The starting design is a 94-residue minibinder directed at a bacterial PilZ domain-containing protein.

Target: MNEKRKHSRVDSIYLLNYVHLDKNDKQLMQGMGRTINVSESGIMLETHVAFGENDTVDVVVGLKEDMVTIRGKVIFTRTAESGRYQSGIQFLVIEDASLATLRRYIDAFNALSANA

Starting design: MKLEDLTKEEQKKARKEFEELAKEIEKDLEELFKEVETKSVKELEEKYLKILLKYNELMEKGAPFDDLDETLAKPINLYKKIGNLIVEKDKKEQ

All structures and outcomes here are computed rather than measured, and real binding may differ.

Residues belong to the binder unless marked as the target's. Helices 2 and 3 lie across the target's strands. From helix 2, L49, L52, L53, Y55 and M59 cover a patch including target L15, M32, V60 and M67, while N56 hydrogen-bonds to the backbone of target L15. From helix 3, I76 and Y79 meet target M32, and V87 meets target Q27 and M29. Each variant is compared with the parent sequence, the best design so far.

Problem: What does K80T do in helix 3?

Solution: It gives a predicted gain and is kept. Lysine only grazes target Q30 and V49, and threonine only grazes target Y18 and Q30 to M32. However, N84 gains a hydrogen bond to the backbone of target Q30, so the shorter side chain may let the helix settle against that strand.

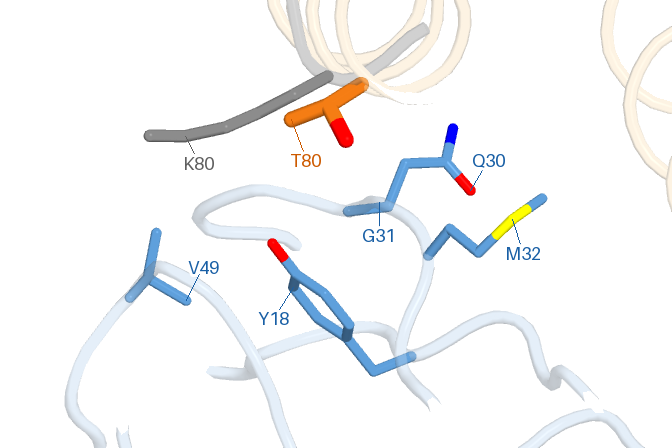
K80T, with the old side chain gray, the new one orange, and target Y18, Q30, G31, M32 and V49 blue. These views use one predicted model apiece and draw its polar contacts as dashes; the discussion ignores those that don't recur across predictions.

Problem: How does L52S fare in helix 2?

Solution: Predicted affinity decreases sharply. Leucine rests on target L15, L16 and V60, whereas the serine variant cannot be placed reliably. A small polar group probably leaves this hydrophobic patch unfilled.

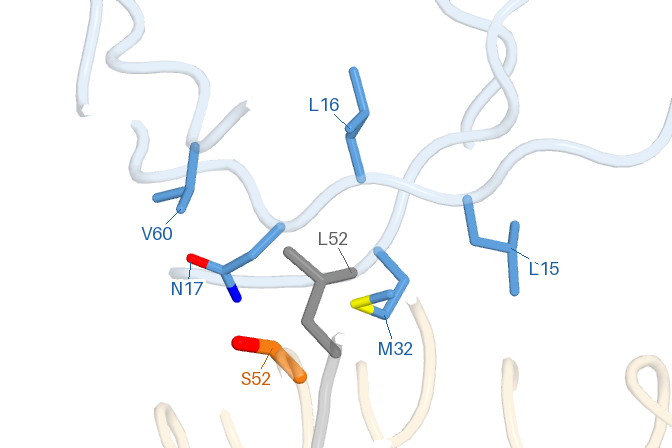
L52S beside target L15, L16 and V60.

Problem: What follows from combining Y55M in helix 2 with P64M in the adjoining loop?

Solution: The pair outperforms the parent sequence in silico, and both replacements carry forward. M55 retains tyrosine's contacts with target L15 and M32, while neither residue at 64 touches the target consistently. Y79 gains a hydrogen bond to target N17, and T80 to the backbone of target M32. Neither replacement can be credited alone.

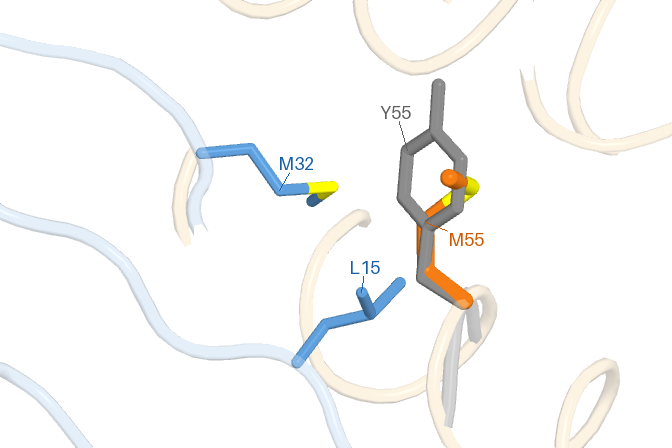
Y55M beside target L15 and M32.

Problem: What is the effect of E60D in helix 2?

Solution: The predicted loss is large. Glutamate touches and hydrogen-bonds to target Y14, but aspartate finds no lasting partner. L52 shifts from target V60 toward N17 and M32, L49 leaves target M67, and L53 leaves target G62. Aspartate suits helices poorly, and this wider disturbance may matter more than its own lost contact.

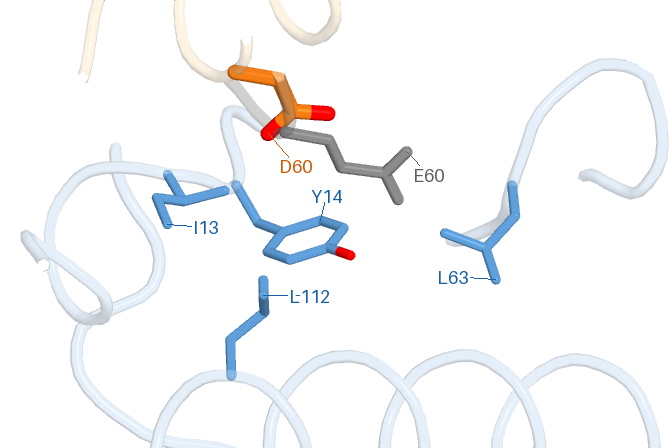
E60D near target I13, Y14 and L63.

Problem: How does L53D in helix 2 compare?

Solution: It is expected to hurt badly. Leucine covers target G62 to E65 and M67, and with aspartate no dependable bound arrangement emerges. Burying a charge near acidic target E65 and D66 is plausibly costly.

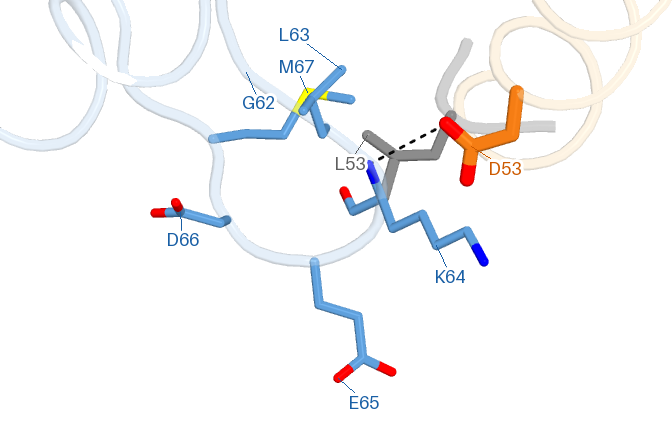
L53D beside target G62 to M67.

Problem: What happens with D69K in helix 3?

Solution: Predicted affinity decreases steeply. The parent sequence's salt bridge to target R34 gives way to a faint contact with target D11, and Y79 loses its hydrogen bond to target N17. This arginine-bearing surface appears to prefer a negative partner.

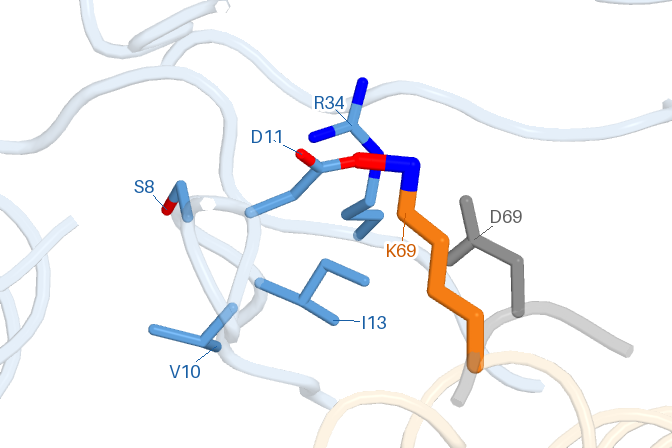
D69K near target S8, D11 and R34.

Problem: What does V87Y do in helix 3?

Solution: The variant greatly underperforms in silico. Valine lies against target Q27, M29 and Q30, while tyrosine holds only Q27, adding a hydrogen bond to its backbone. E45 loses its bond to target Q30, and N56 its bond to the backbone of target G62. Although I76 gains target L15, the bulky ring may displace the binder.

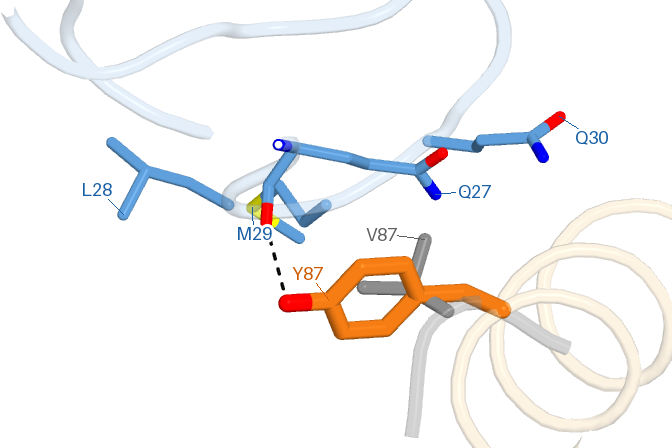
V87Y beside target Q27 to Q30.

Problem: How does M59V fare in helix 2?

Solution: Predicted affinity increases greatly, and V59 joins the parent sequence. Valine keeps methionine's contacts with target Y14 and L15 but gives up target I13, while E60 gains a salt bridge to target K64. The compact side chain may seat the helix better, though the contacts do not fully explain so large an effect.

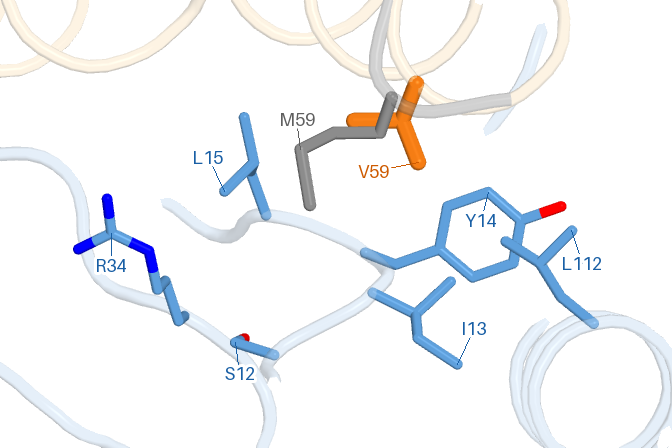
M59V beside target I13, Y14 and L15.

Problem: What follows from L52Q in helix 2?

Solution: It brings a large predicted loss. Leucine's packing on target L15 and V60 disappears. Glutamine touches target L16, N17 and M32 and hydrogen-bonds to the backbone of target V60. As with serine, a polar group seems a poor substitute on this patch.

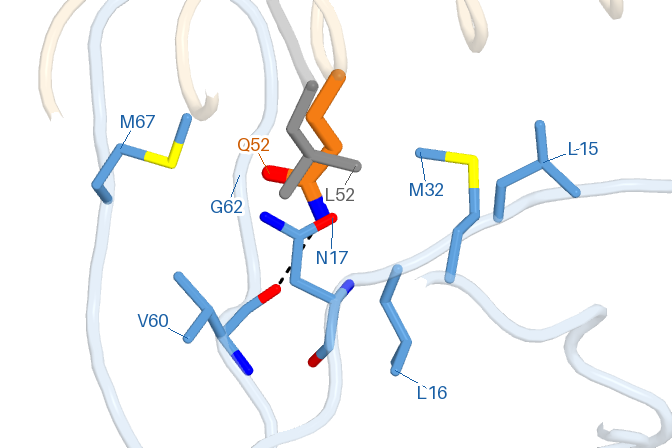
L52Q among target L15, L16, N17, M32 and V60.

Problem: What is the effect of E60A in helix 2?

Solution: Predicted affinity is about the same, so E60 stays. Alanine merely brushes target Y14, losing the hydrogen bond to it and the salt bridge to target K64. Those interactions look dispensable, and alanine's comfort in helices may distinguish it from aspartate.

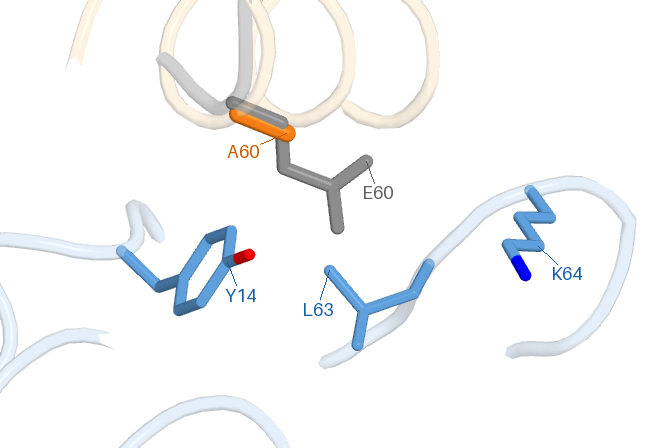
E60A near target Y14, L63 and K64.

Problem: What happens when K2Y, near the N-terminus, accompanies E60W?

Solution: Together they are expected to hurt. Position 2 moves from target E3 to target N115 and A116, hydrogen-bonding to their backbones. W60 trades target Y14 and K64 for target L112. Elsewhere, I76 gains target R34 and L49 loses target V60. The loss cannot be assigned to either replacement.

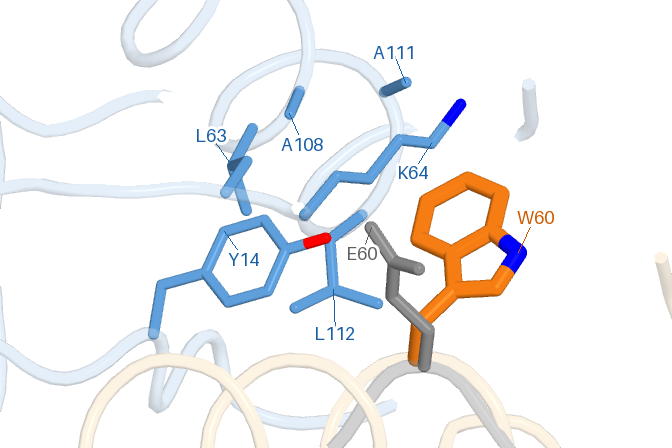
E60W near target Y14, K64 and L112.

Problem: How does L49P in helix 2 compare?

Solution: It roughly ties in silico and is not kept. Of leucine's partners, target N17, V60 and M67, proline retains only M67. L52 picks up target M32, and E45 loses its bond to target Q30. Proline usually strains helices, and the contacts do not explain this tolerance.

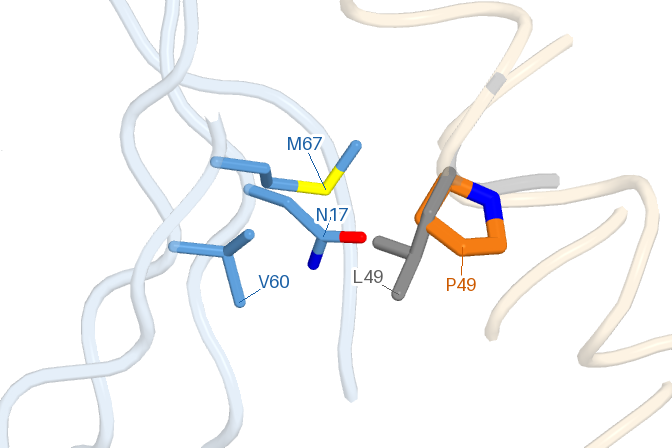
L49P beside target N17, V60 and M67.

Problem: What does N56Q do in helix 2?

Solution: A large predicted loss follows. Both amides hydrogen-bond to the backbones of target L15 and G62, but glutamine lacks asparagine's packing against target Y14, L15 and L63. L49 and L52 also leave target V60, and L53 leaves target G62. The extra length probably pushes helix 2 outward, outweighing new helix 3 contacts with target R34 and H48.

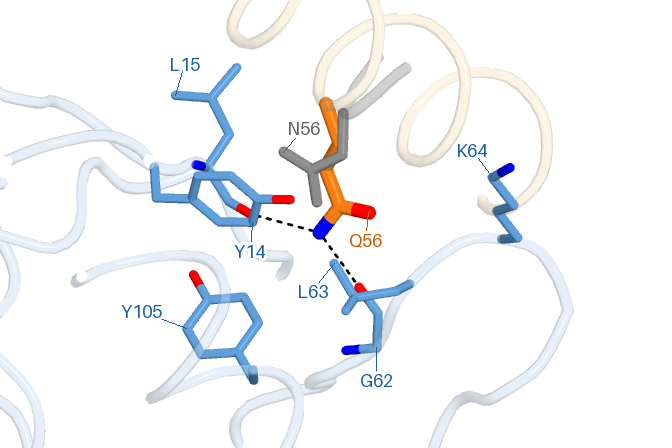
N56Q among target Y14, L15, G62 and L63.

Problem: How does L49Y fare in helix 2?

Solution: Little change is predicted, and L49 remains. Tyrosine keeps leucine's contacts with target N17, V60 and M67. It hydrogen-bonds to target Q30 as E45 stops doing so, perhaps an even exchange.

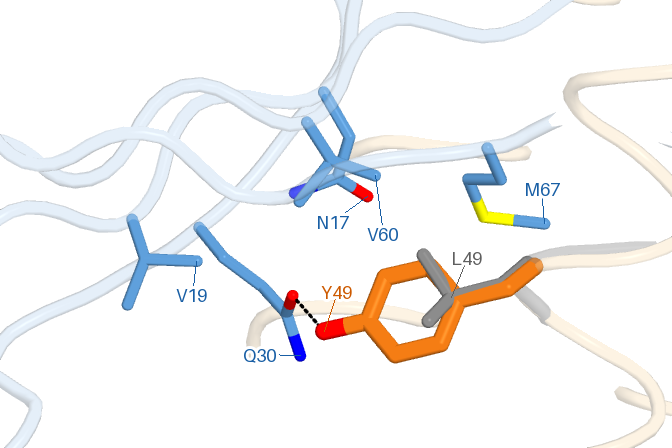
L49Y beside target N17, Q30, V60 and M67.

Problem: What follows from V87D in helix 3?

Solution: Predicted affinity decreases. Aspartate hydrogen-bonds to target Q27 and Q30 but gives up valine's packing on target M29 and Q30, and N84 loses its bond to the backbone of target Q30. Together with V87Y, this suggests a site for something small and nonpolar.

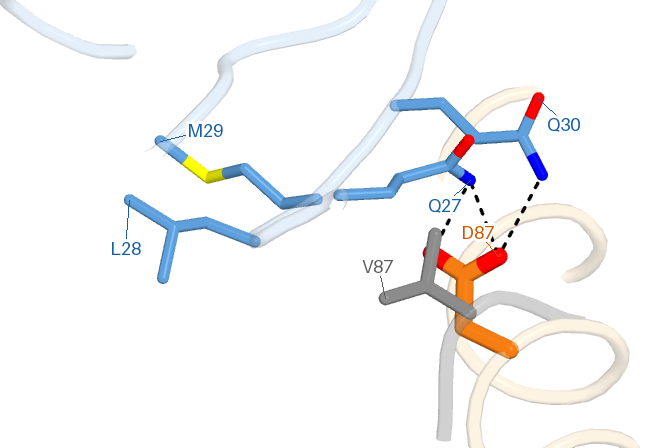
V87D beside target Q27 to Q30.

Problem: What is the effect of I76E in helix 3?

Solution: It is about neutral in silico, so I76 stays. Glutamate preserves isoleucine's contact with target M32 and adds a salt bridge to target R34. The cost of stripping water from the charges may cancel that benefit.

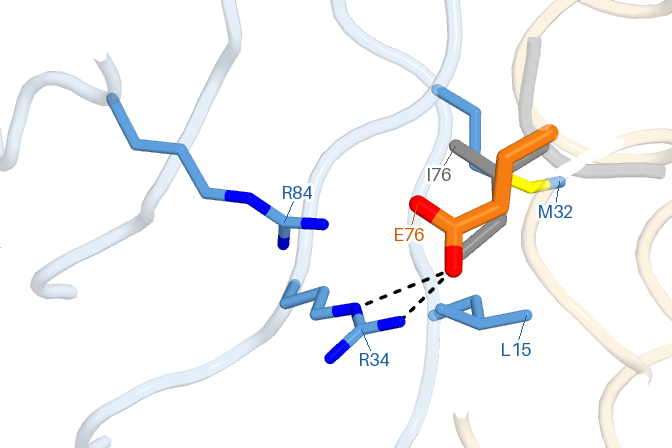
I76E near target M32 and R34.

Problem: What happens with L49M in helix 2?

Solution: Predicted affinity holds steady, and the parent sequence stands. Methionine meets target N17, V60 and M67 just as leucine does, as suits a similarly sized hydrophobic residue. A new contact between A63 and target L112 brings no evident benefit.

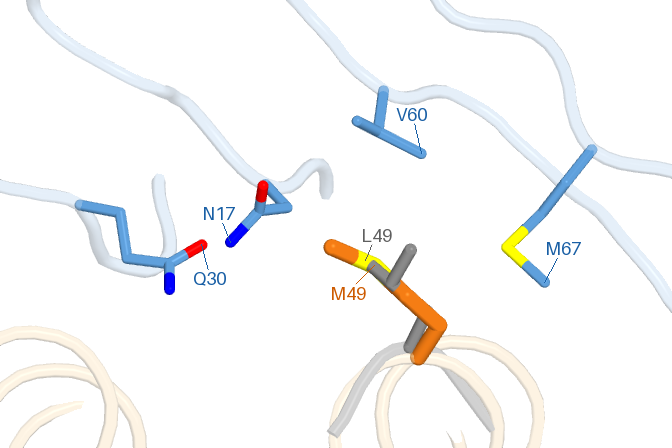
L49M beside target N17, V60 and M67.

Problem: How does Y79W in helix 3 compare?

Solution: It underperforms in silico by a wide margin. Both rings lie on target N17, G31 and M32, but with tryptophan, T80 loses its hydrogen bond to the backbone of target M32, and E45 its bond to target Q30. The larger ring may hold the binder away from this strand.

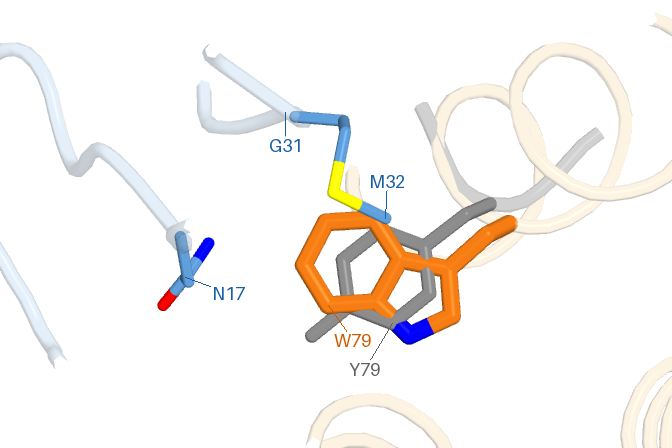
Y79W beside target N17, G31 and M32.

The best design overall carries Y55M, M59V, P64M and K80T. It shows a large predicted gain over the start, with a confidently modelled interface.

Final design: MKLEDLTKEEQKKARKEFEELAKEIEKDLEELFKEVETKSVKELEEKYLKILLKMNELVEKGAMFDDLDETLAKPINLYTKIGNLIVEKDKKEQ

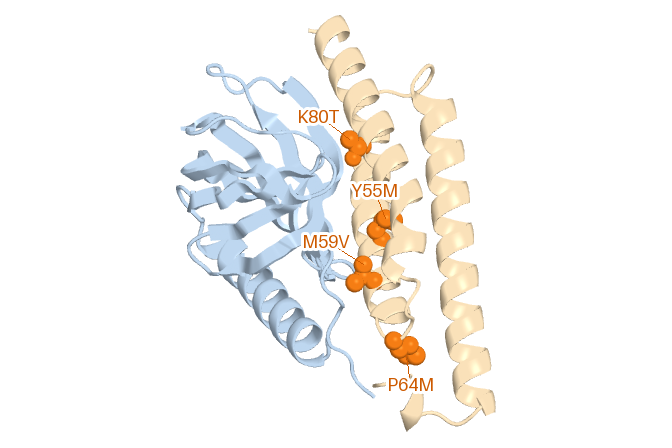
The final complex, with the target pale blue, the binder pale orange, and side chains that differ from the start as orange spheres.

The predictions favor a closely fitting, largely hydrophobic face on helix 2. Leucines at 52 and 53 cover target L15, L16, V60 and M67, valine at 59 meets target Y14 and L15, and asparagine at 56 bonds to the target backbone while preserving the surrounding packing. Methionines at 55 and 64 are supported only as a pair.

On helix 3, they favor aspartate at 69, near target R9 and R34, with tyrosine at 79, threonine at 80 and valine at 87 along target Q27 to M32. Position 49 accepts varied side chains, 76 accepts glutamate, and 60 accepts alanine.

They disfavor polar or charged groups at 52, 53 and 87, lysine at 69, aspartate at 60, and extra bulk at 56, 79 and 87. In these models, a new hydrogen bond or salt bridge is no guarantee of a gain, especially when it costs existing packing.